# Mutating a nanobody against a DUF1292 protein

The target is a DUF1292 domain-containing protein from Eubacterium.

Target sequence: MEQETVFVIMLKNKETGFLEKELGSLNINKNDEYIVNLFVLKEDDGEKLHLRISTDRDVEDWEYGAIFDNYNYDSYGDNVIEIDEIDNDYNPVWEIVIDYDDNLSVVEERVAEILDIHSNELKRVYEEIKDKESEYKND

Starting nanobody, numbered sequentially along the chain: QVQLVESGGGLVQPGGSLRLSCAASRSIKSFYLMGWYRQAPGKERESVASHYSDGSIEYADSVKGRFTISRDNAKNTVYLQMNSLKPEDTAVYYCTTIENERMERSWGQGTQVTVSS

Modelled complex:
């Protein structure tokens, strides 16, 4: 509750992948353990925040596919522009896109909502898949 | 969690010099940025000097020519050499880092610098 984590928002060059300048910082006081990284890209219809999130723990090999298969993207509704699965070696990663806003408290509020949705969805998914190990193990 | 430990603060007369040190609990190659901020009583915390992982350095206009940031990779330490100190440099100086990839910012506990006649 009193703990806060500060994440620096950088503008990333879409063509080169280099970080160009610091846009500001977000204070995240809950569910920050899910955050992998974040950055802003200039896209055709404006600046977009790209938020990469993952699980709250290392997953077992069989859990990787099970989590992606059972993750309900409808949970986000209108809160995100996009959410995509990112191919990663170990833990599931998702990339979420929202509109960036110069008023960083707006961005903080949206990120907090996304992380809450993600946290709740992961809890549901963990319960959903706990009896499915034999379906995914030793494929 | 990165731990940052500042040292080297103290009381000095105008025109004097101090050297601040910040030792990091991790290899400084893992940081996008190591730098120094300061906060005077009743004022907002402000950037003083930043050393980026690509070797570039930025200074606040108020300290250019007087302060020098440097680092020692082997000791996981960044330094702030402060020369020609003025009363307006009186502040708590904070070491700060930004991690590569995750972009999480961390702060040290701060070290007091007082410039007084």
């Amino acid at each position: 509750m009193e703990q806060e984590t500060v994440f620096v928002i950088m503008l990333k060059n879409k063509e080169t992948g280099f970080l160009e300048k610091e846009l500001g910082s977000l204070n995240i006081n809950k569910n920050d353990e899910y955050i992998v990284n974040l950055f802003v890209l200039k896209e055709d219809d404006g600046e977009k925040l790209h938020l990469r999130i993952s699980t709250d723990r290392d997953v077992e090999d069989w859990e990787y596919g099970a989590i992606f298969d059972n993750y309900n993207y409808d949970s986000y509704g209108d809160n995100v522009i996009e959410i995509d699965e990112i191919d990663n070696d170990y833990n599931p990663v998702w990339e979420i896109v929202i509109d960036y806003d110069d008023n960083l408290s707006v961005v903080e509020e949206r990120v907090a909502e996304i992380l809450d949705i993600h946290s709740n969805e992961l809890k549901r998914v963990y319960e959903e898949i706990k009896d499915k190990e034999s379906e995914y193990k030793n494929d | 969690q990165v731990q940052l430990v500042e040292s080297g603060g103290g009381l000095v007369q105008p025109g004097g010099s101090l050297r601040l040190s910040c030792a990091a609990s991790r290899s400084i190659k893992s940081f996008y940025l190591m730098g120094w901020y300061r906060q005077a009583p009743g004022k907002e915390r402000e950037s003083v000097a930043s050393h980026y992982s690509d070797g570039s350095i930025e200074y606040a206009d108020s300290v250019k020519g007087r302060f020098t940031i440097s680092r020692d990779n082997a000791k996981n330490t960044v330094y702030l050499q402060m020369n020609s100190l003025k009363p307006e440099d009186t502040a708590v100086y904070y070491c700060t880092t930004i991690e590569n990839e995750r972009m999480e910012r961390s702060w040290g506990q701060g070290t007091q610098v007082t410039v007084s006649s």

Nobody has measured binding here: every structure and outcome comes from a prediction model.

## Step 1: I98F/E101A

When it comes to I98F/E101A, predicted binding gets much worse. In the starting binder's CDR3 loop, Ile98 rests against target Val8, while Glu101 grazes target Val36 and Asn37. The variant has no reliable bound structure. Phenylalanine may be too bulky beside Val8, but either mutation could be responsible.

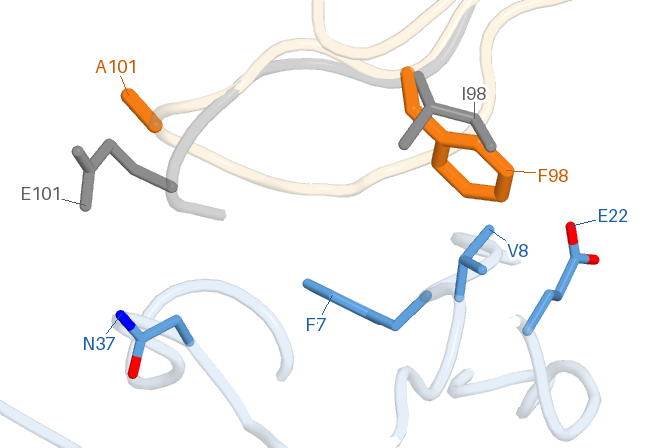
I98F/E101A laid onto the earlier pose, with old side chains gray, new ones orange, and target Phe7, Val8, Glu22 and Asn37 blue. These views use one predicted model apiece and draw its polar contacts as dashes; the discussion ignores those that don't recur across predictions.

## Step 2: Y32I

With Y32I, the binder is predicted to grip the target worse. Tyr32, in CDR1, leans on target Met10, and the variant cannot be placed with confidence. Aromatic rings pair well with methionine, and the shorter isoleucine may leave this one poorly covered.

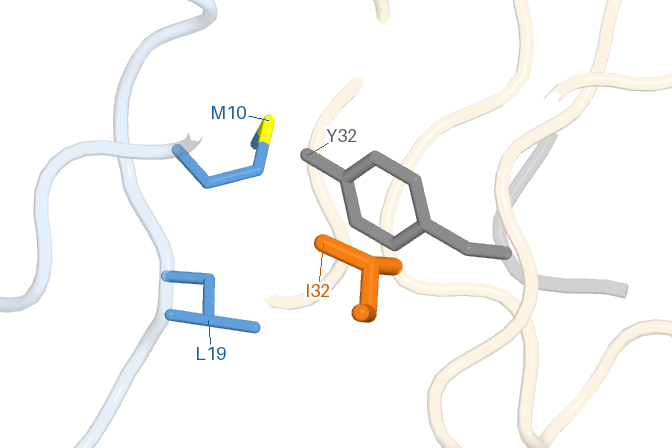
Y32I beside target Met10 and Leu19.

## Step 3: R102Y/M103W/R105Y

Here's what R102Y/M103W/R105Y does: it lowers predicted affinity, so the starting design remains the running best. In CDR3, Arg102 and Arg105 form salt bridges with target Asp32 and Glu22 respectively, while Met103 nestles against target Met10 and Leu19. The variant's placement is uncertain. Losing two positive charges beside acidic residues is a plausible cause.

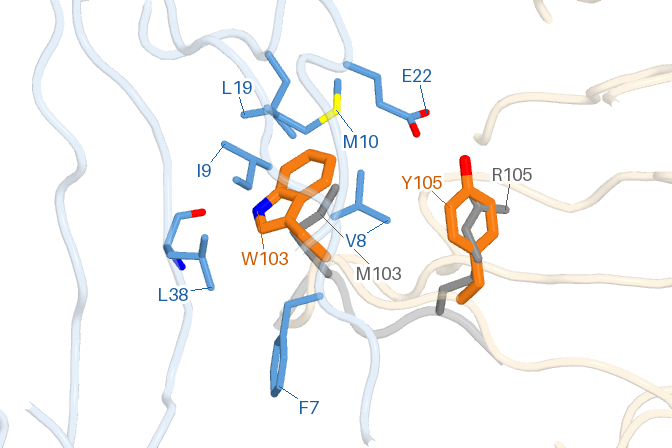
M103W and R105Y laid onto the earlier pose, near target Val8, Met10, Leu19 and Glu22.

## Step 4: K29S/E104I

In the K29S/E104I variant, modelled recognition of the target improves, and both mutations carry forward. Glu104 in CDR3 lies against only target Thr5, whereas Ile104 also reaches Phe7. A nonpolar side chain probably suits that ring better than a carboxylate does. Position 29 in CDR1 makes no lasting contact before or after, though K29S could contribute indirectly.

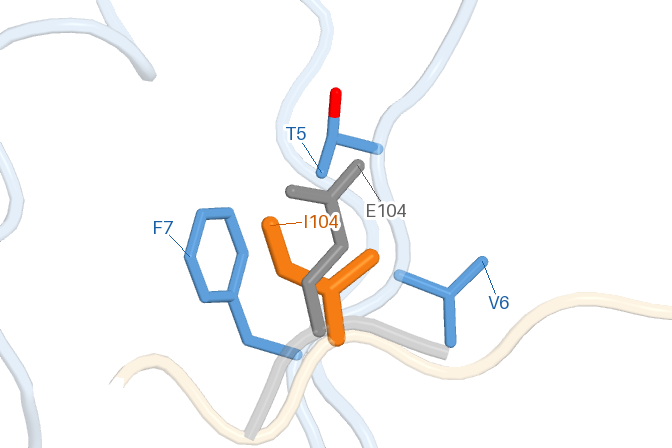
E104I alongside target Thr5, Val6 and Phe7.

## Step 5: Y32I/M103W

For Y32I/M103W, we'd expect binding on par with the running best's, so neither mutation is kept. Trp103 preserves the backbone hydrogen bond to target Val8 and the packing against Met10 and Leu19, and its broad ring extends to Asn37, Leu38 and Phe39. Binder Glu101 also gains a backbone hydrogen bond to target Asn37.

Losses may offset these gains. Trp103 gives up methionine's packing against Val8, and Ile32 only brushes Met10, where Tyr32 covers both Met10 and Leu19. Binder Arg102 also loses its salt bridge to target Asp32.

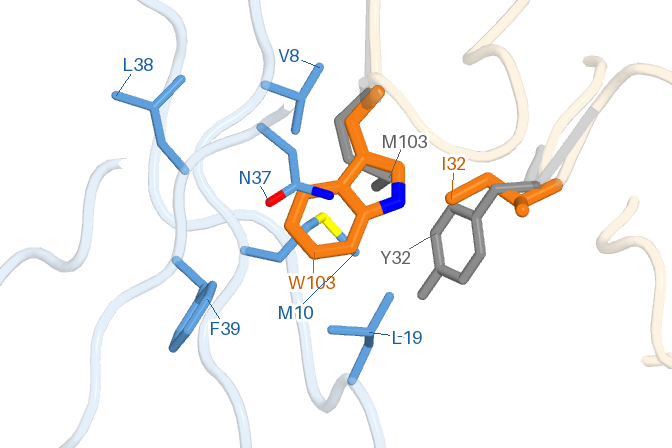
M103W and Y32I with target Val8, Met10, Leu19 and Asn37 through Phe39.

## Step 6: Y32G/R102K/I104T

Y32G/R102K/I104T seems to diminish predicted affinity sharply, leaving no trustworthy pose. Glycine removes the ring covering target Met10 and Leu19, and threonine offers target Phe7 less nonpolar surface. Lysine keeps the charge but lacks the forked guanidinium of Arg102, a residue that hydrogen-bonds to the target backbone at Asp32 and Ile35. Any of these could matter.

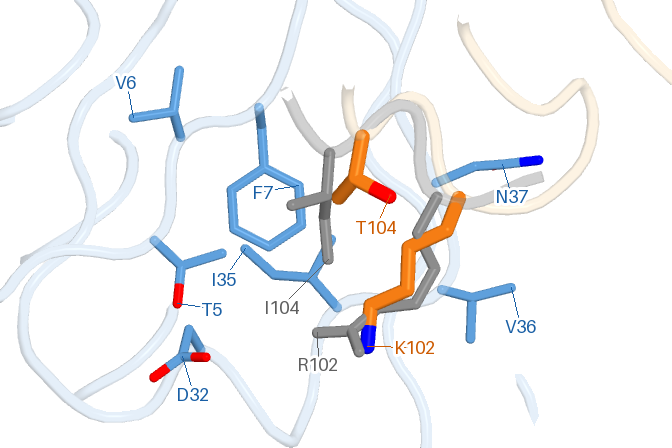
R102K and I104T near target Thr5, Phe7, Asp32 and Ile35.

## Step 7: M103W

When it comes to M103W alone, predicted binding stays about where it was, and the running best keeps methionine. Trp103 trades packing against target Val8 for Asn37 and Leu38 while retaining Met10, Leu19 and its backbone hydrogen bond. The salt bridge from binder Arg102 to target Asp32 disappears again, so the larger ring seems to cost about what it earns.

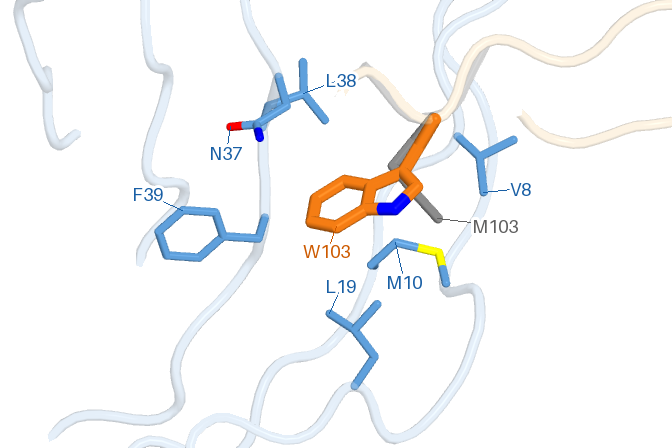
M103W among target Val8, Met10, Leu19, Asn37 and Leu38.

## Step 8: Y32F/I98R/R105Y

With Y32F/I98R/R105Y, the modelled grip is far worse, and no clear binding arrangement emerges. Binder position 32 loses only a hydroxyl, but I98R puts a charge where isoleucine meets the target's nonpolar Val8. R105Y also removes the charge that pairs with target Glu22. These two are the likelier culprits on chemical grounds, though neither is tested alone.

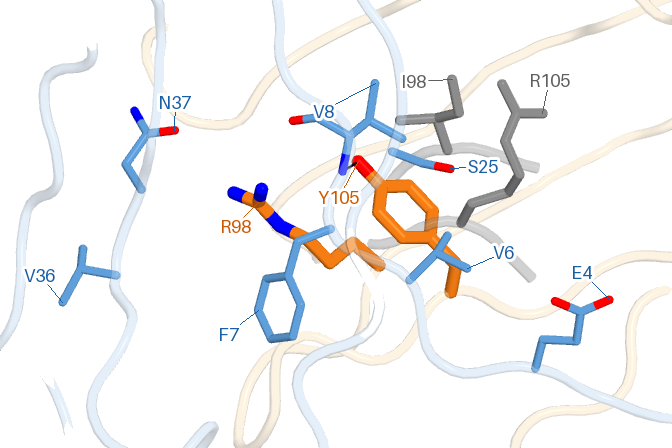
R105Y and I98R with target Glu4, Val6, Phe7 and Val8.

## Step 9: Y32L/E99D/I104P

Here's what Y32L/E99D/I104P does: it greatly lowers computed affinity and leaves the pose unresolved. Binder Ile104 sits between two residues whose backbones hydrogen-bond to target Val8 and Val6, like paired beta strands. Proline could distort that pairing. Leu32 also gives up the aromatic contact with target Met10 and Leu19, while Glu99 in CDR3 has no consistent contact to lose.

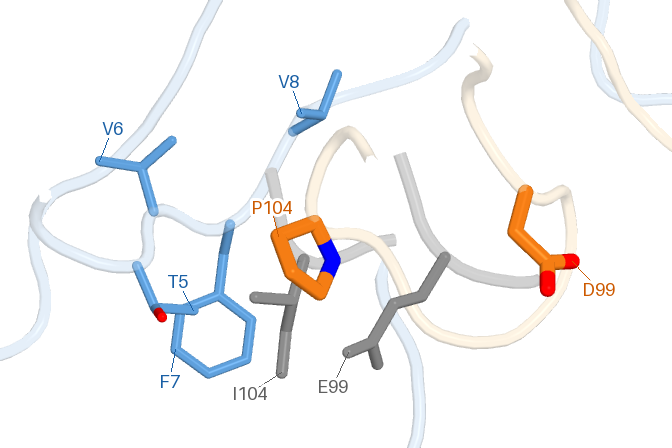
I104P and E99D with target Thr5 through Val8.

## Step 10: Y32I/I98L/M103L

In the Y32I/I98L/M103L variant, predicted recognition is much poorer than in the running best. The three original side chains cover a nonpolar patch formed by target Val8, Met10 and Leu19. All three replacements are hydrophobic, yet no dependable complex results, which suggests that shape and reach matter too.

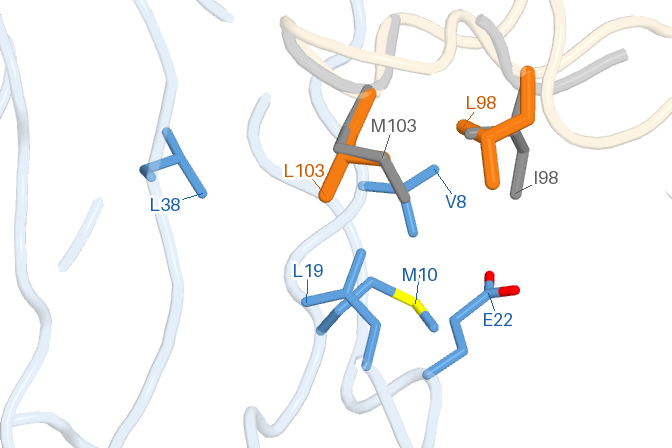
M103L and I98L near target Val8, Met10 and Leu19.

## Step 11: I98V/E101D/R102Y

For I98V/E101D/R102Y, we'd expect far weaker binding than the running best's. Valine shortens the side chain facing target Val8, and aspartate shortens one that skims Val36 and Asn37. Tyrosine cannot reproduce Arg102's salt bridge with target Asp32, and probably misses its hydrogen bonds to the target backbone. Without a credible pose, these remain inferences.

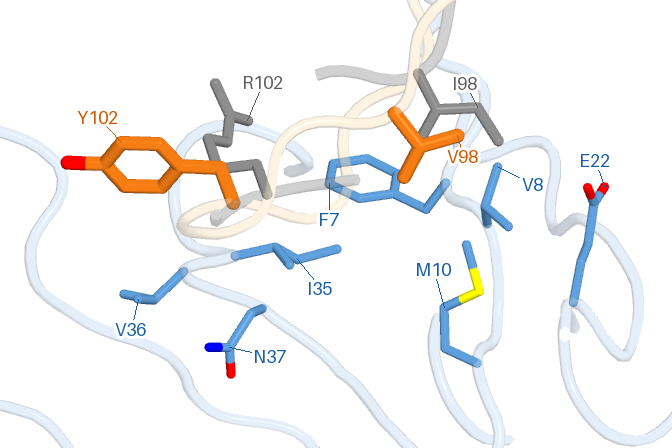
R102Y and I98V with target Phe7, Val8 and Ile35 through Asn37.

## Step 12: Y32I

Y32I, now on the K29S/E104I background, seems to diminish modelled affinity severely. Tyr32's coverage of target Met10 and Leu19 gives way to an uncertain pose. The same mutation is tolerated beside Trp103 in step 5, so the binder may need at least one aromatic ring on this patch.

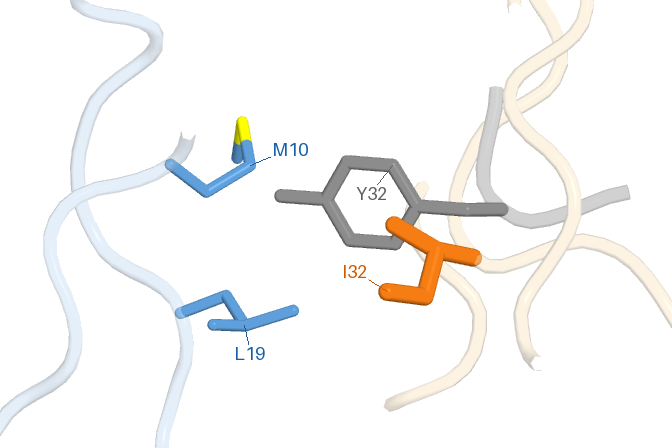
Y32I next to target Met10 and Leu19.

## Step 13: I98F

Now, when it comes to I98F alone, computed binding gets much worse, and the binder finds no convincing position. This mutation therefore does harm without E101A, its partner in step 1. The space against target Val8 apparently fits a compact, branched isoleucine better than a rigid ring.

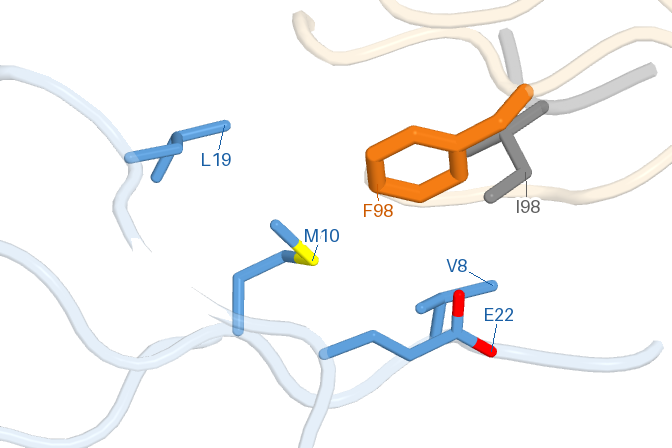
I98F near target Val8, Met10, Leu19 and Glu22.

## Step 14: Y32F/I104L

With Y32F/I104L, the binder is predicted to grip far worse. Yet Phe32 still lies against target Met10 and Leu19, and Leu104 still meets target Thr5 and Phe7. The contacts don't explain this drop, and we can't assign it to either conservative mutation.

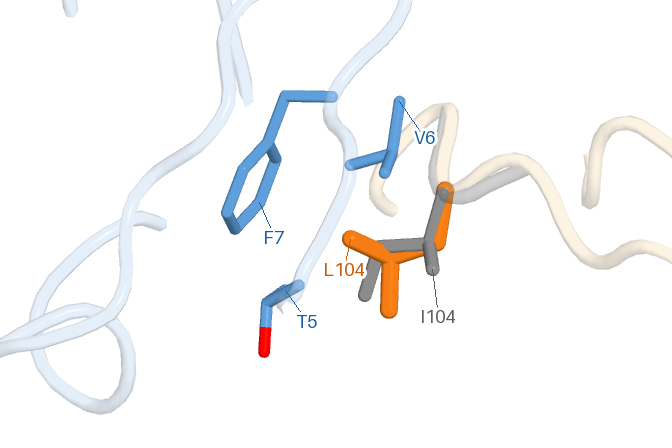
I104L beside target Thr5, Val6 and Phe7.

## Step 15: Y32L/E58S/I104P

Here's what Y32L/E58S/I104P does: it lowers predicted affinity steeply, with no settled pose. Glu58 in CDR2 has no stable target contact, and the other two mutations repeat step 9. Suspicion again falls on the missing ring over target Met10 and Leu19, and on proline opposite target Thr5 and Phe7.

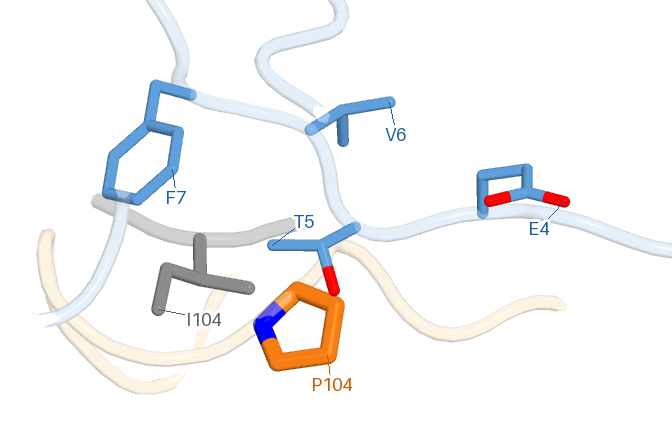
I104P with target Glu4 through Phe7.

## Step 16: I98P/I104T/R105G

In the I98P/I104T/R105G variant, modelled recognition is far poorer than in the running best, and the placement is unreliable. The mutations replace side chains that cover target Thr5, Phe7 and Val8 and remove the salt bridge to Glu22. Rigid proline and flexible glycine may also reshape CDR3.

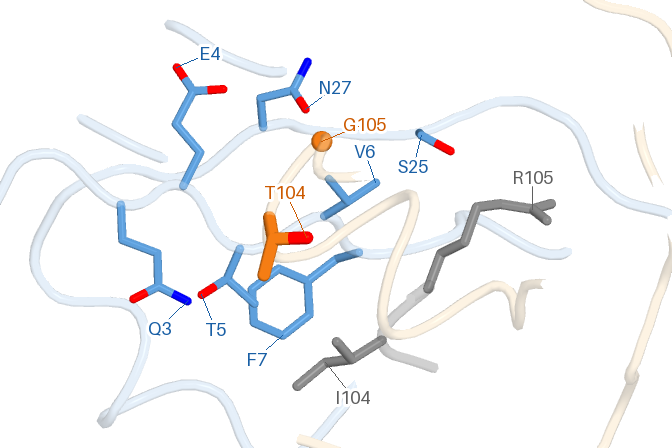
R105G and I104T laid onto the earlier pose, near target Gln3 through Phe7.

## Step 17: Y52W/E58N/M103W

For Y52W/E58N/M103W, we'd expect stronger binding, and this becomes the running best. Trp103 again trades packing against target Val8 for Asn37, Leu38 and Phe39 while holding Met10 and Leu19. Binder Ile98 now reaches Met10 and Glu101 gains its backbone hydrogen bond to Asn37, although Arg102 loses its salt bridge.

Since M103W alone is neutral, one or both CDR2 mutations probably contribute. Neither position touches the target consistently before or after, so the contacts don't show how.

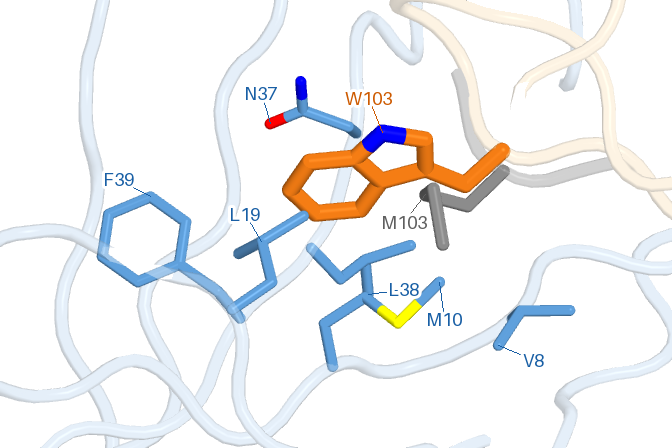
M103W with target Val8, Met10, Leu19 and Asn37 through Phe39.

## Step 18: Y32I

On this background, Y32I seems to enhance predicted affinity, and it is kept. Ile32 only skims target Met10 and Leu19, where tyrosine sits snugly, but binder Trp52 now settles against target Met10 and Lys21. The smaller residue may make room for Trp52 while Trp103 keeps the patch covered. That would fit Y32I hurting with neither tryptophan, being tolerated with Trp103, and helping with both.

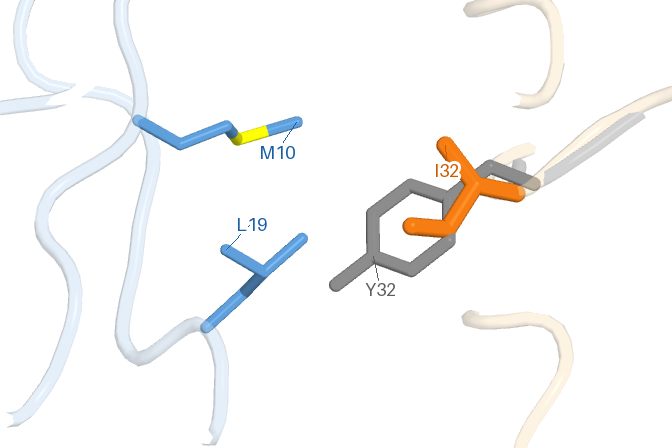
Y32I facing target Met10 and Leu19.

## What this target wants from a binder

The best design is K29S/Y32I/Y52W/E58N/M103W/E104I, from step 18. It is predicted to bind far better than the start, and its interface is modelled with confidence.

Final sequence: QVQLVESGGGLVQPGGSLRLSCAASRSISSFILMGWYRQAPGKERESVASHWSDGSINYADSVKGRFTISRDNAKNTVYLQMNSLKPEDTAVYYCTTIENERWIRSWGQGTQVTVSS

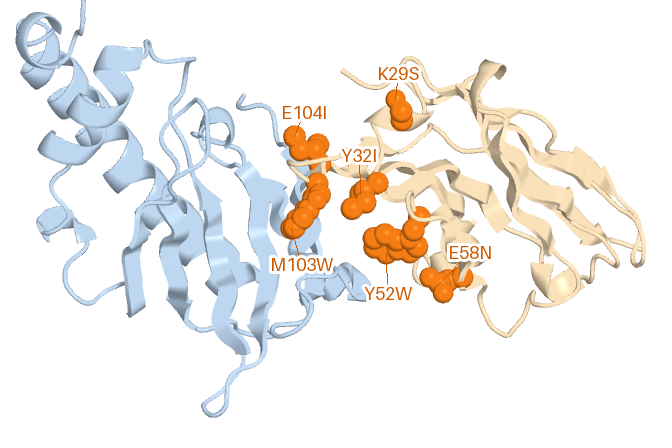
The final complex, with the target pale blue, the binder pale orange and side chains that differ from the start as orange spheres.

The predictions favor a CDR3 that runs along the target strand from Thr5 to Val8, held by backbone hydrogen bonds from binder positions 103 and 105. They favor isoleucine at 104, against target Thr5 and Phe7, and at 98, against Val8, Met10 and Glu22.

Around target Met10 and Leu19, they favor aromatic cover. Binder Tyr32 can supply it, but the best arrangement combines a smaller Ile32 with Trp52 and Trp103, the latter also reaching target Asn37 through Phe39.

The favored polar contacts come from binder Arg105 and framework Tyr37 to target Glu22, from Glu101 to target Asn37, and from Arg102 to the target backbone at Asp32 and Ile35. Arg102's salt bridge appears dispensable.

The predictions disfavor phenylalanine at 98 and shrinking Tyr32 with no other ring to take over. Variants that replace Arg102 or Arg105, or put proline into CDR3, also fare poorly, though always alongside other mutations.